Nanobody design against the basic phospholipase A2 CoaTx-II

The nanobody covers a surface near the C-terminus of the basic phospholipase A2 CoaTx-II, where hydrophobic side chains lie among positively charged ones, and reaches across to a neighbouring aromatic patch. Nothing here is measured in a lab: every structure and outcome is a computer prediction.

Target sequence: SLVELGKMILQETGKNAIPSYGFYGCNCGWGGRGKPKDATDRCCFVHKCCYKKLTDCDPKTDIYSYSWKNKTIICDVNNPCLKEMCECDKAVAICLRENLDTYNKKYRIYPKFLCKKPDTC

Starting nanobody: EVQLLESGGGEVQPGGSLRLSCAASGFTFSRYMMSWYRQAPGKQREWVSTINQLDVSYYAESVKGRFTISRDNAKNTLYLQMSSLRAEDTAVYYCAKLSGDLWGAGNEVDSWGQGTLVTVKP

The predicted pose of the binder on its target:
């Protein structure tokens, strides 16, 4: 669920997910997809594409368990859809951490109507 | 009830300056993005500028460098400083409230002002 996603983002980046990524660029947080503004925004584009593969669970509300060991997210849940969801969330949390060096405050609350049409997943 | 009341329009010579104001009421002003749009006679309404909740500003290419959007959250007022005005800037200028705050959906216009006419004379 969004709770696990937010916790993973905090664990990887040290940033609170909603203020830092809740409205970032064209793809991070609420809304659809758009042409990514930067690497951070592309992380979120890929993440939303990852969620589109989920057919038997709801990434907004369905809860899963994961482990945080040696500063590593471990997706050890047995349900196939929840496992895939956990891996989507893990991937974006890592991607956001890896791109912190280019995080741009001007995209933190971006007007979505300025976004161009995205590529397909 | 959301109300947006523009003022400051008028006639000006080419190269001149005007400052538009928009007095806002009926919502928590600081929580929303605010925009200016304009509509020339016989044309579709076009976006001019937006300012977000963190005072970051965005401009249409046609006005970049000549117009400055600003807001005063203590006075619930949006401003547009226009300089180096040209004939093509002649239009009715509209104050617009965008939908969705930090927690809300979308960035579409959900409320419009009545507009204020700007005429750049030959």
């Amino acid at each position: 669920s969004l709770v696990e996603l937010g916790k993973m983002i905090l664990q990887e980046t040290g940033k609170n997910a909603i203020p830092s990524y809740g409205f970032y660029g064209c793809n991070c947080g609420w809304g659809g997809r758009g042409k990514p503004k930067d690497a951070t925004d592309r992380c979120c584009f890929v993440h939303k594409c990852c969620y589109k593969k989920l057919t038997d669970c709801d990434p907004k509300t369905d809860i899963y368990s994961y482990s945080w060991k040696n500063k590593t997210i471990i997706c050890d849940v047995n349900n196939p859809c929840l496992k895939e969801m956990c891996e989507c969330d893990k991937a974006v949390a890592i991607c956001l951490r890896e791109n912190l060096d280019t995080y741009n405050k001007k995209y933190r609350i971006y007007p979505k109507f300025l976004c161009k049409k995205p590529d397909t997943c | 009830e959301v109300q947006l009341l523009e003022s400051g329009g008028g006639e000006v010579q080419p190269g001149g300056s005007l400052r538009l104001s928009c007095a806002a009421s009926g919502f928590t002003f600081s929580r929303y993005m605010m925009s200016w749009y304009r509509q020339a006679p016989g044309k579709q309404r076009e976006w001019v500028s937006t300012i977000n909740q963190l005072d970051v500003s965005y401009y249409a290419e046609s006005v970049k460098g000549r117009f400055t959007i600003s807001r005063d959250n203590a006075k619930n007022t949006l401003y547009l400083q226009m300089s180096s005005l040209r004939a093509e800037d002649t239009a009715v200028y509209y104050c617009a409230k965008l939908s969705g705050d930090l927690w809300g959906a979308g960035n579409e216009v959900d409320s419009w002002g009545q507009g204020t006419l700007v005429t750049v004379k030959p």

Numbering is sequential along each chain and follows no antibody scheme. At the start, the binder's Met33 in CDR1 rests on target Ile109 and Pro111, and its framework Trp47 lies against target Phe113 and Leu114. CDR2 follows the target from Lys106 to Leu114, while CDR3 meets target Ile18, Trp30, Pro111 and Lys112.

L54R+G106A, compared with the starting design, is predicted to reduce affinity for the target. In CDR2, Arg54 keeps leucine's contact with target Ile109 but brings a positive charge near target Arg108. In CDR3, Ala106 gains a backbone hydrogen bond with target Lys112, and binder Thr50 now meets target Pro111. Charge repulsion may outweigh these gains, though neither replacement is tested alone. Both are dropped.

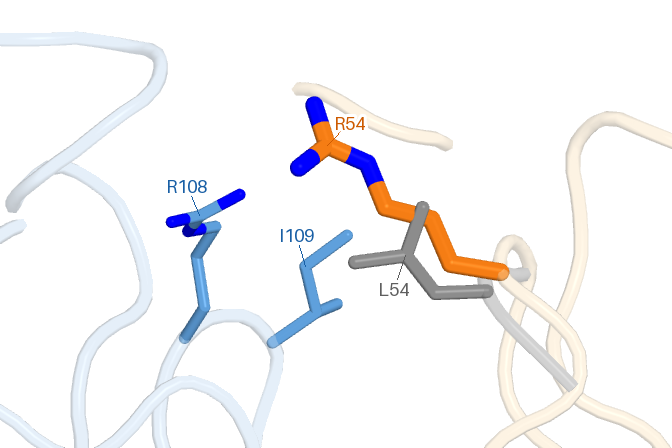
L54R beside target Arg108 and Ile109, with the old side chain gray, the new one orange and target residues blue. Each close-up shows one of several predicted models, with close polar atoms joined by dashes; the text goes by what most predictions agree on, which may be fewer bonds.

Against the target, the Y58R+G104K form is predicted to perform far worse than the starting design. Tyr58 in CDR2 hydrogen-bonds to the backbone of target Lys106 and lies against Tyr110, Pro111 and Leu114, whereas Gly104 in CDR3 only grazes target Phe23. The candidate cannot be placed reliably, so its contacts are unknown. A flexible, charged arginine is plausibly a poor substitute for a ring on this hydrophobic patch.

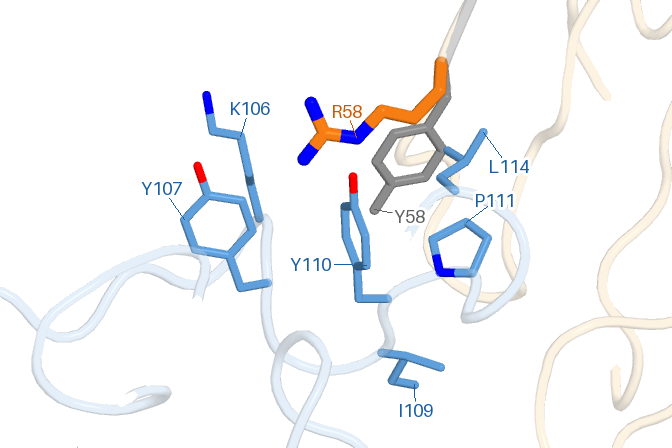
Y58R laid onto the earlier design's pose, with target Lys106, Tyr110, Pro111 and Leu114.

Next is Y58R+D101Y. Predicted affinity for the target: greatly worsened. Asp101 in CDR3 has only a marginal contact with target Phe23 to lose, and again no dependable pose emerges. Two large losses share Y58R, which points to that replacement without clearing its partners.

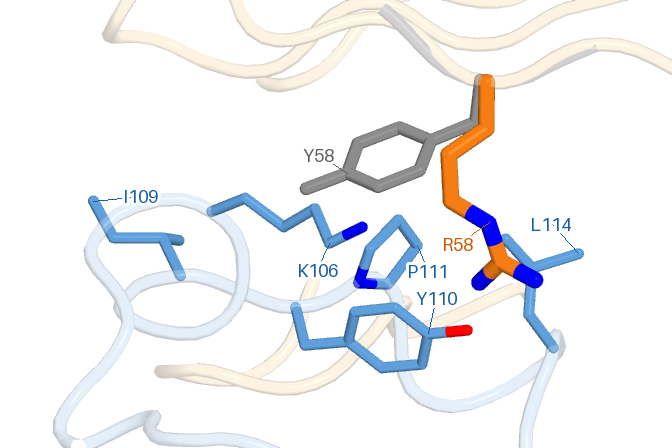
Y58R superposed on the earlier design's pose, near target Lys106, Ile109, Tyr110, Pro111 and Leu114.

When M33W+L54V is introduced, the modelled complex with the target is far weaker. The binder's Met33 and Leu54 both lean on target Ile109, and Met33 also reaches target Pro111. The new arrangement is too uncertain to read. Tryptophan may be too bulky where methionine fits, and the shorter valine may add to the loss. The starting design stays.

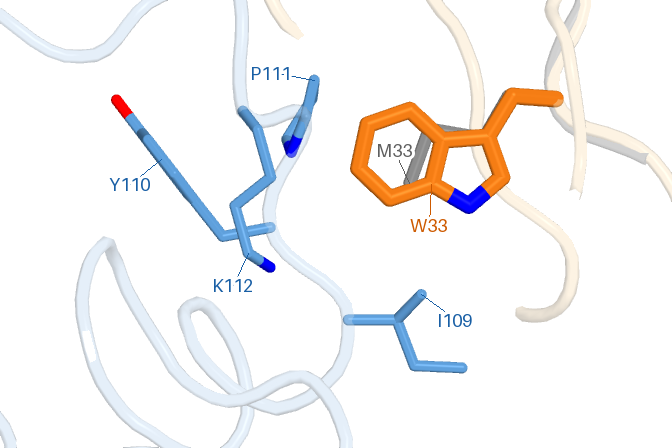
M33W laid onto the earlier design's pose, with target Ile109, Tyr110, Pro111 and Lys112.

L102S+A105G is predicted to preserve the starting design's affinity. In CDR3, Ser102 gives up leucine's faint touch on target Phe23. Gly105 trades alanine's packing on target Trp30 for glancing contacts with Phe23, Trp30 and Lys112. Neither original side chain seems to contribute much, and the candidate is not kept.

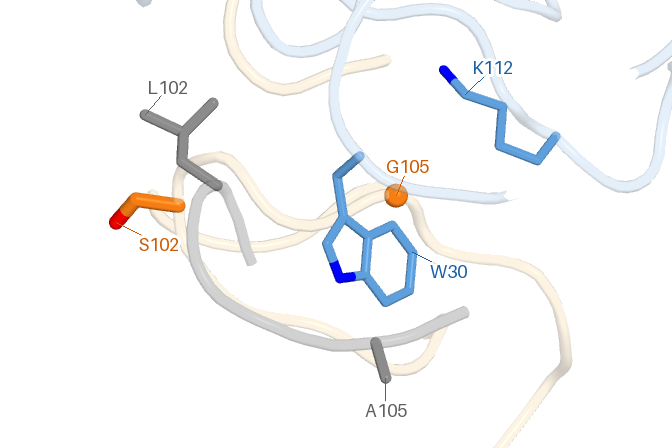
L102S+A105G near target Trp30 and Lys112, with the old binder laid onto the new pose.

The Y58F+D101I form is predicted to perform better against the target than the starting design. Lacking the hydroxyl, binder Phe58 loses the hydrogen bond to target Lys106, but its ring sits against that residue as well as Tyr110, Pro111 and Leu114. Binder Ile101 packs against target Phe23 and Ile109, where aspartate barely reached Phe23. A hydrophobic side chain should suit those neighbours better than a charge, although the gain belongs to the pair. This becomes the best design so far.

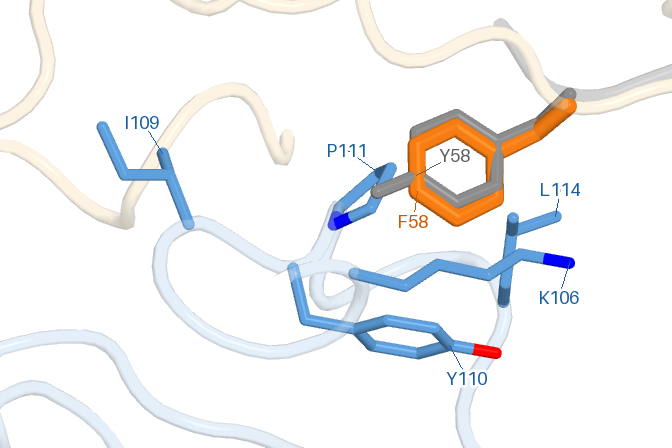
Y58F among target Lys106, Ile109, Tyr110, Pro111 and Leu114.

The next candidate adds L54E+W103K+G106D. Predicted affinity for the target: improved. Binder Leu54, which by now touches target Arg108 and Ile109, becomes a glutamate that forms a salt bridge with the arginine and still rests on the isoleucine. In CDR3, Lys103 loses tryptophan's slight contact with target Trp30, Asp106 brushes target Lys112 and Phe113, and Ala105 settles on target Gly31. Charge complementarity would explain both this gain and the earlier loss with Arg54, but position 54 never changes alone. All three replacements are carried forward.

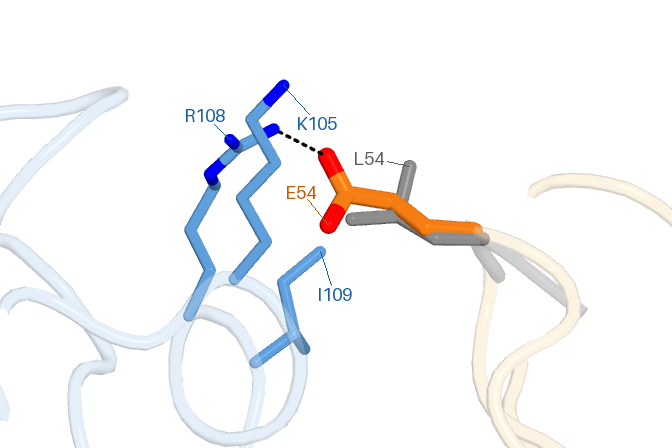
L54E with target Lys105, Arg108 and Ile109.

With S99G+L102W+V109P, the computed complex is about as tight as that of the best design so far. None of these CDR3 positions has a steady contact beforehand, and only Trp102 gains one, against target Trp30. The aromatic contact brings no evident net benefit, and the candidate is set aside.

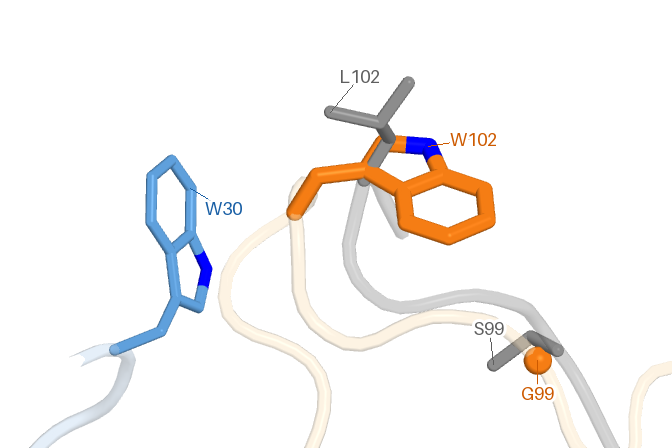
S99G+L102W with target Trp30.

L102W+E108L, compared with the best design so far, is expected to leave affinity about the same. Neither CDR3 position holds the target before or after, so this time the tryptophan finds no partner. Binder Ala105 loses its contact with target Gly31 at no apparent cost. Neither replacement is kept.

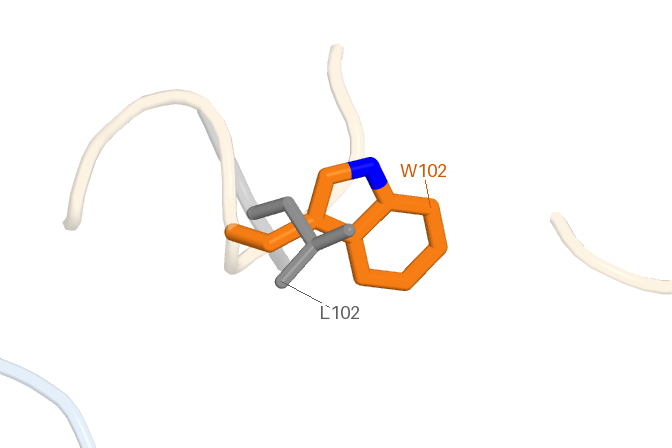
L102W, with no target residue close enough to be drawn.

Against the target, the T50S+F58L+G104P form is predicted to perform far worse than the best design so far. Binder Thr50 and Phe58 share target Pro111, with the ring also covering Lys106, Tyr110 and Leu114, while binder Gly104 skims target Trp30. The candidate has no trustworthy pose. Shrinking both CDR2 side chains may leave the hydrophobic patch poorly covered, and proline may distort CDR3, but these effects cannot be separated.

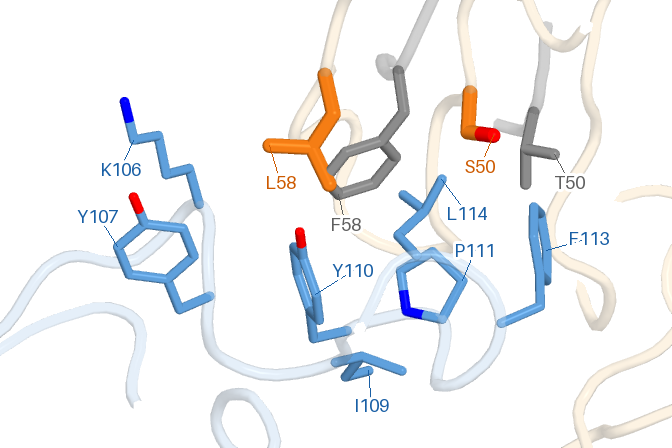
T50S+F58L with target Lys106, Tyr110, Pro111, Phe113 and Leu114.

Next is L102W+A105G+E108L. Predicted affinity for the target: maintained. Binder Trp102 only grazes target Trp30, and binder position 108 stays out of contact. Gly105 exchanges alanine's packing on target Gly31 for light touches on target Trp30 and Lys112. This part of CDR3 again appears tolerant, and the best design so far stands.

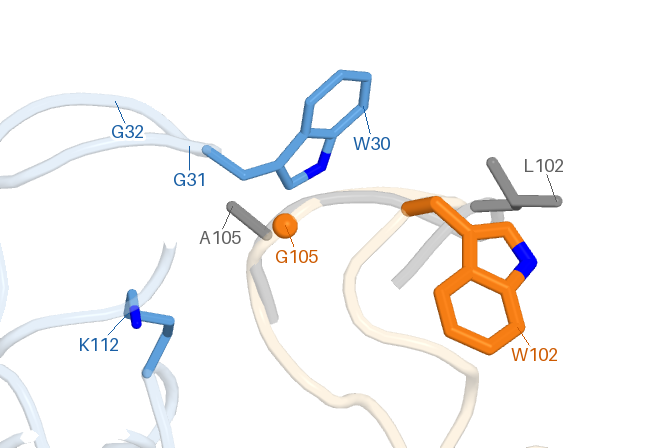
L102W+A105G near target Trp30, Gly31, Gly32 and Lys112.

When T50M+A105Y+N107E is introduced, the predicted complex is far weaker. Binder Met50 keeps threonine's contact with target Pro111 and adds Phe113. In CDR3, Glu107 retains asparagine's hydrogen bond to the backbone of target Lys112 and also presses on Pro111 and Lys112. However, binder Tyr105 loses alanine's contact with target Gly31, and binder Phe58 comes away from target Lys106. The larger side chains may shift the fit, but the contacts do not clearly explain so large a loss.

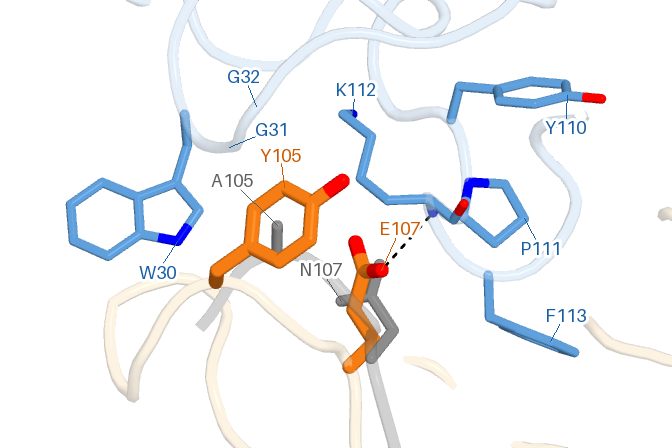
A105Y+N107E with target Trp30, Gly31, Pro111, Lys112 and Phe113.

L102W+A105G is predicted to preserve the affinity of the best design so far. Binder Trp102 lies against target Phe23 and Trp30, where leucine has no steady contact, while binder Gly105 leaves target Gly31 and just reaches Trp30. Even with two aromatic partners for the tryptophan, the pair offers no advantage and is not adopted.

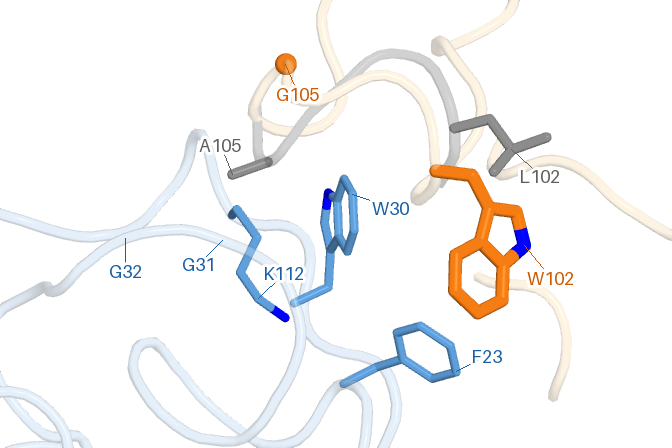
L102W+A105G with target Phe23, Trp30, Gly31, Gly32 and Lys112.

The Q53L+S99G form is computed to perform on a par with the best design so far. In CDR2, Leu53 touches target Ile109 more lightly than glutamine does, despite being more hydrophobic. Binder position 99 still has no steady contact, and binder Leu102 picks up target Phe23. These shifts may be minor or may cancel, and the candidate is not kept.

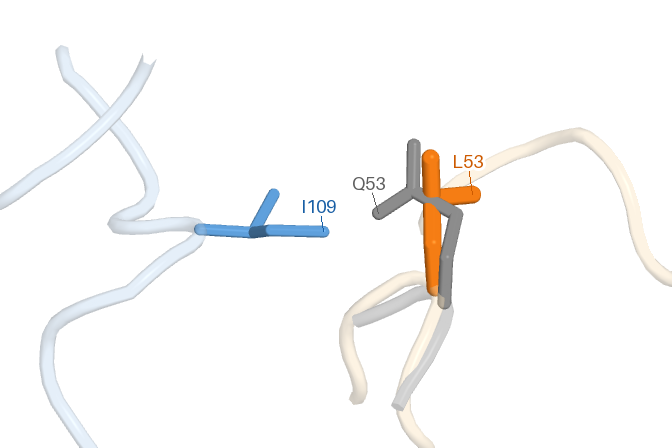
Q53L beside target Ile109.

The next candidate is Q53L+F58Y+A105G. Expected affinity for the target: maintained. The restored binder Tyr58 hydrogen-bonds to the backbones of target Lys106 and Ile109 and still covers Tyr110, Pro111 and Leu114. Binder Leu53 loosens the contact with target Ile109, and binder Gly105 swaps target Gly31 for a faint touch on Trp30. The ring at position 58 thus seems to matter more than its hydroxyl, which hints that D101I supplied much of the gain of Y58F+D101I. Nothing is carried forward.

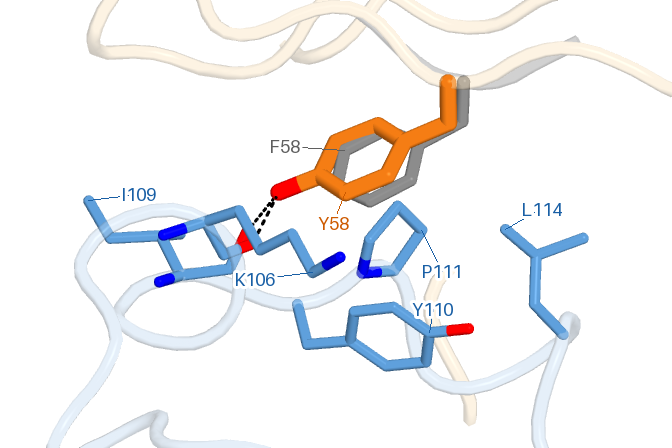
F58Y among target Lys106, Ile109, Tyr110, Pro111 and Leu114.

With M33S+S57W+F58W, the modelled complex is far weaker. Binder Ser33 loses methionine's contacts with target Ile109 and Pro111, and Trp57 in CDR2 lacks even serine's slight touch on target Lys106. Binder Trp58 keeps target Tyr110, Pro111 and Leu114 but not Lys106. CDR3 also loses its packing on target Gly31 and its hydrogen bond to target Lys112. A gap at position 33 and extra bulk in CDR2 could together unsettle the interface.

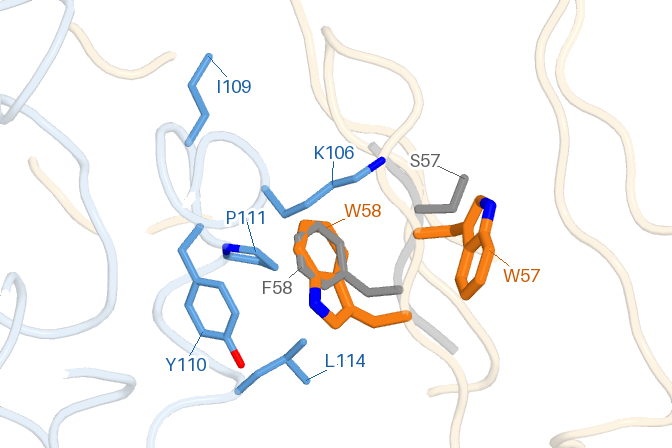
S57W+F58W with target Lys106, Ile109, Tyr110, Pro111 and Leu114.

S57T+L102W, compared with the best design so far, is predicted to preserve affinity. Binder Thr57 drops the marginal contact with target Lys106, and the previously unengaged binder position 102 forms a hydrogen bond from its backbone to target Trp30. The tryptophan's contacts vary between candidates, suggesting that it has no well-defined seat. Neither replacement is retained.

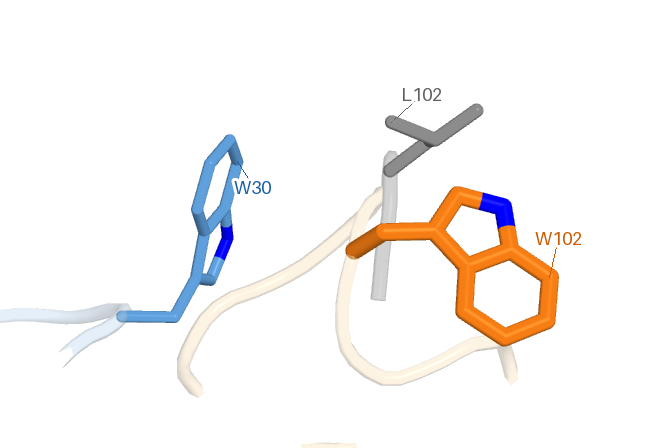
L102W beside target Trp30.

Against the target, the A105G+E108L form is expected to perform about as well as the best design so far. Binder Gly105 gives up target Gly31 and grazes Lys112 and Phe113, while binder Leu108, like the glutamate before it, makes no lasting contact. Both changes appear peripheral, and neither is kept.

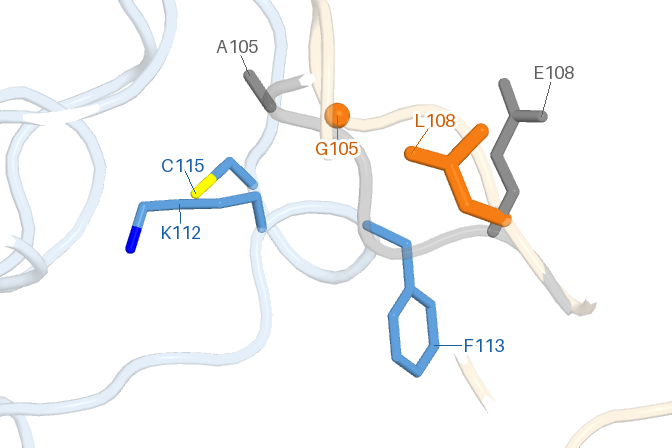
A105G+E108L near target Lys112, Phe113 and Cys115, with the old binder laid onto the new pose.

The best design overall carries L54E+Y58F+D101I+W103K+G106D. It is predicted to bind far better than the starting nanobody, with moderate confidence in the modelled interface.

Final nanobody: EVQLLESGGGEVQPGGSLRLSCAASGFTFSRYMMSWYRQAPGKQREWVSTINQEDVSFYAESVKGRFTISRDNAKNTLYLQMSSLRAEDTAVYYCAKLSGILKGADNEVDSWGQGTLVTVKP

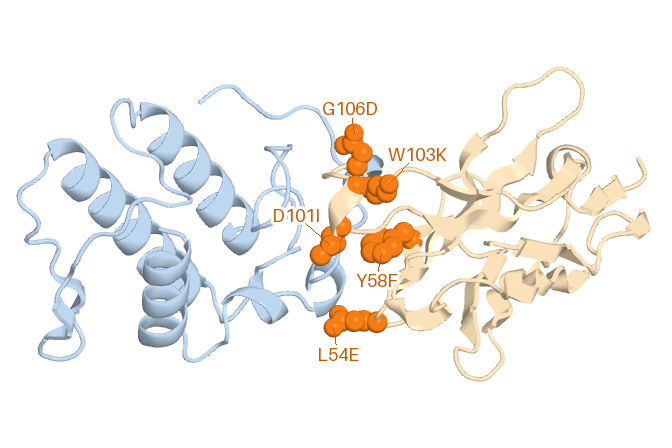
The whole final complex, with the target pale blue, the binder pale orange and side chains that differ from the start as orange spheres.

The predictions favor a binder that closely covers the target's stretch from Lys106 to Leu114. Binder position 58 suits phenylalanine or tyrosine, supported by Met33 on target Ile109 and Pro111, Thr50 on target Pro111, and Trp47 on target Phe113 and Leu114. The binder's Asn52 and Asn107 supply hydrogen bonds to the target backbone, though Asn52, like Trp47, is never varied. Around this core, the favored design places an acidic side chain at position 54 opposite target Arg108 and a hydrophobic one at position 101 against target Phe23, each introduced alongside other replacements.

The predictions argue against a positive charge at binder position 54. The largest losses come in candidates that put arginine, leucine or tryptophan at position 58, resize Met33 or Thr50, or replace Gly104, always together with other changes. The replacements tried at binder positions 53, 99, 102, 108 and 109, and glycine at 105, are tolerated without predicted gain, even when they add contact with target Trp30.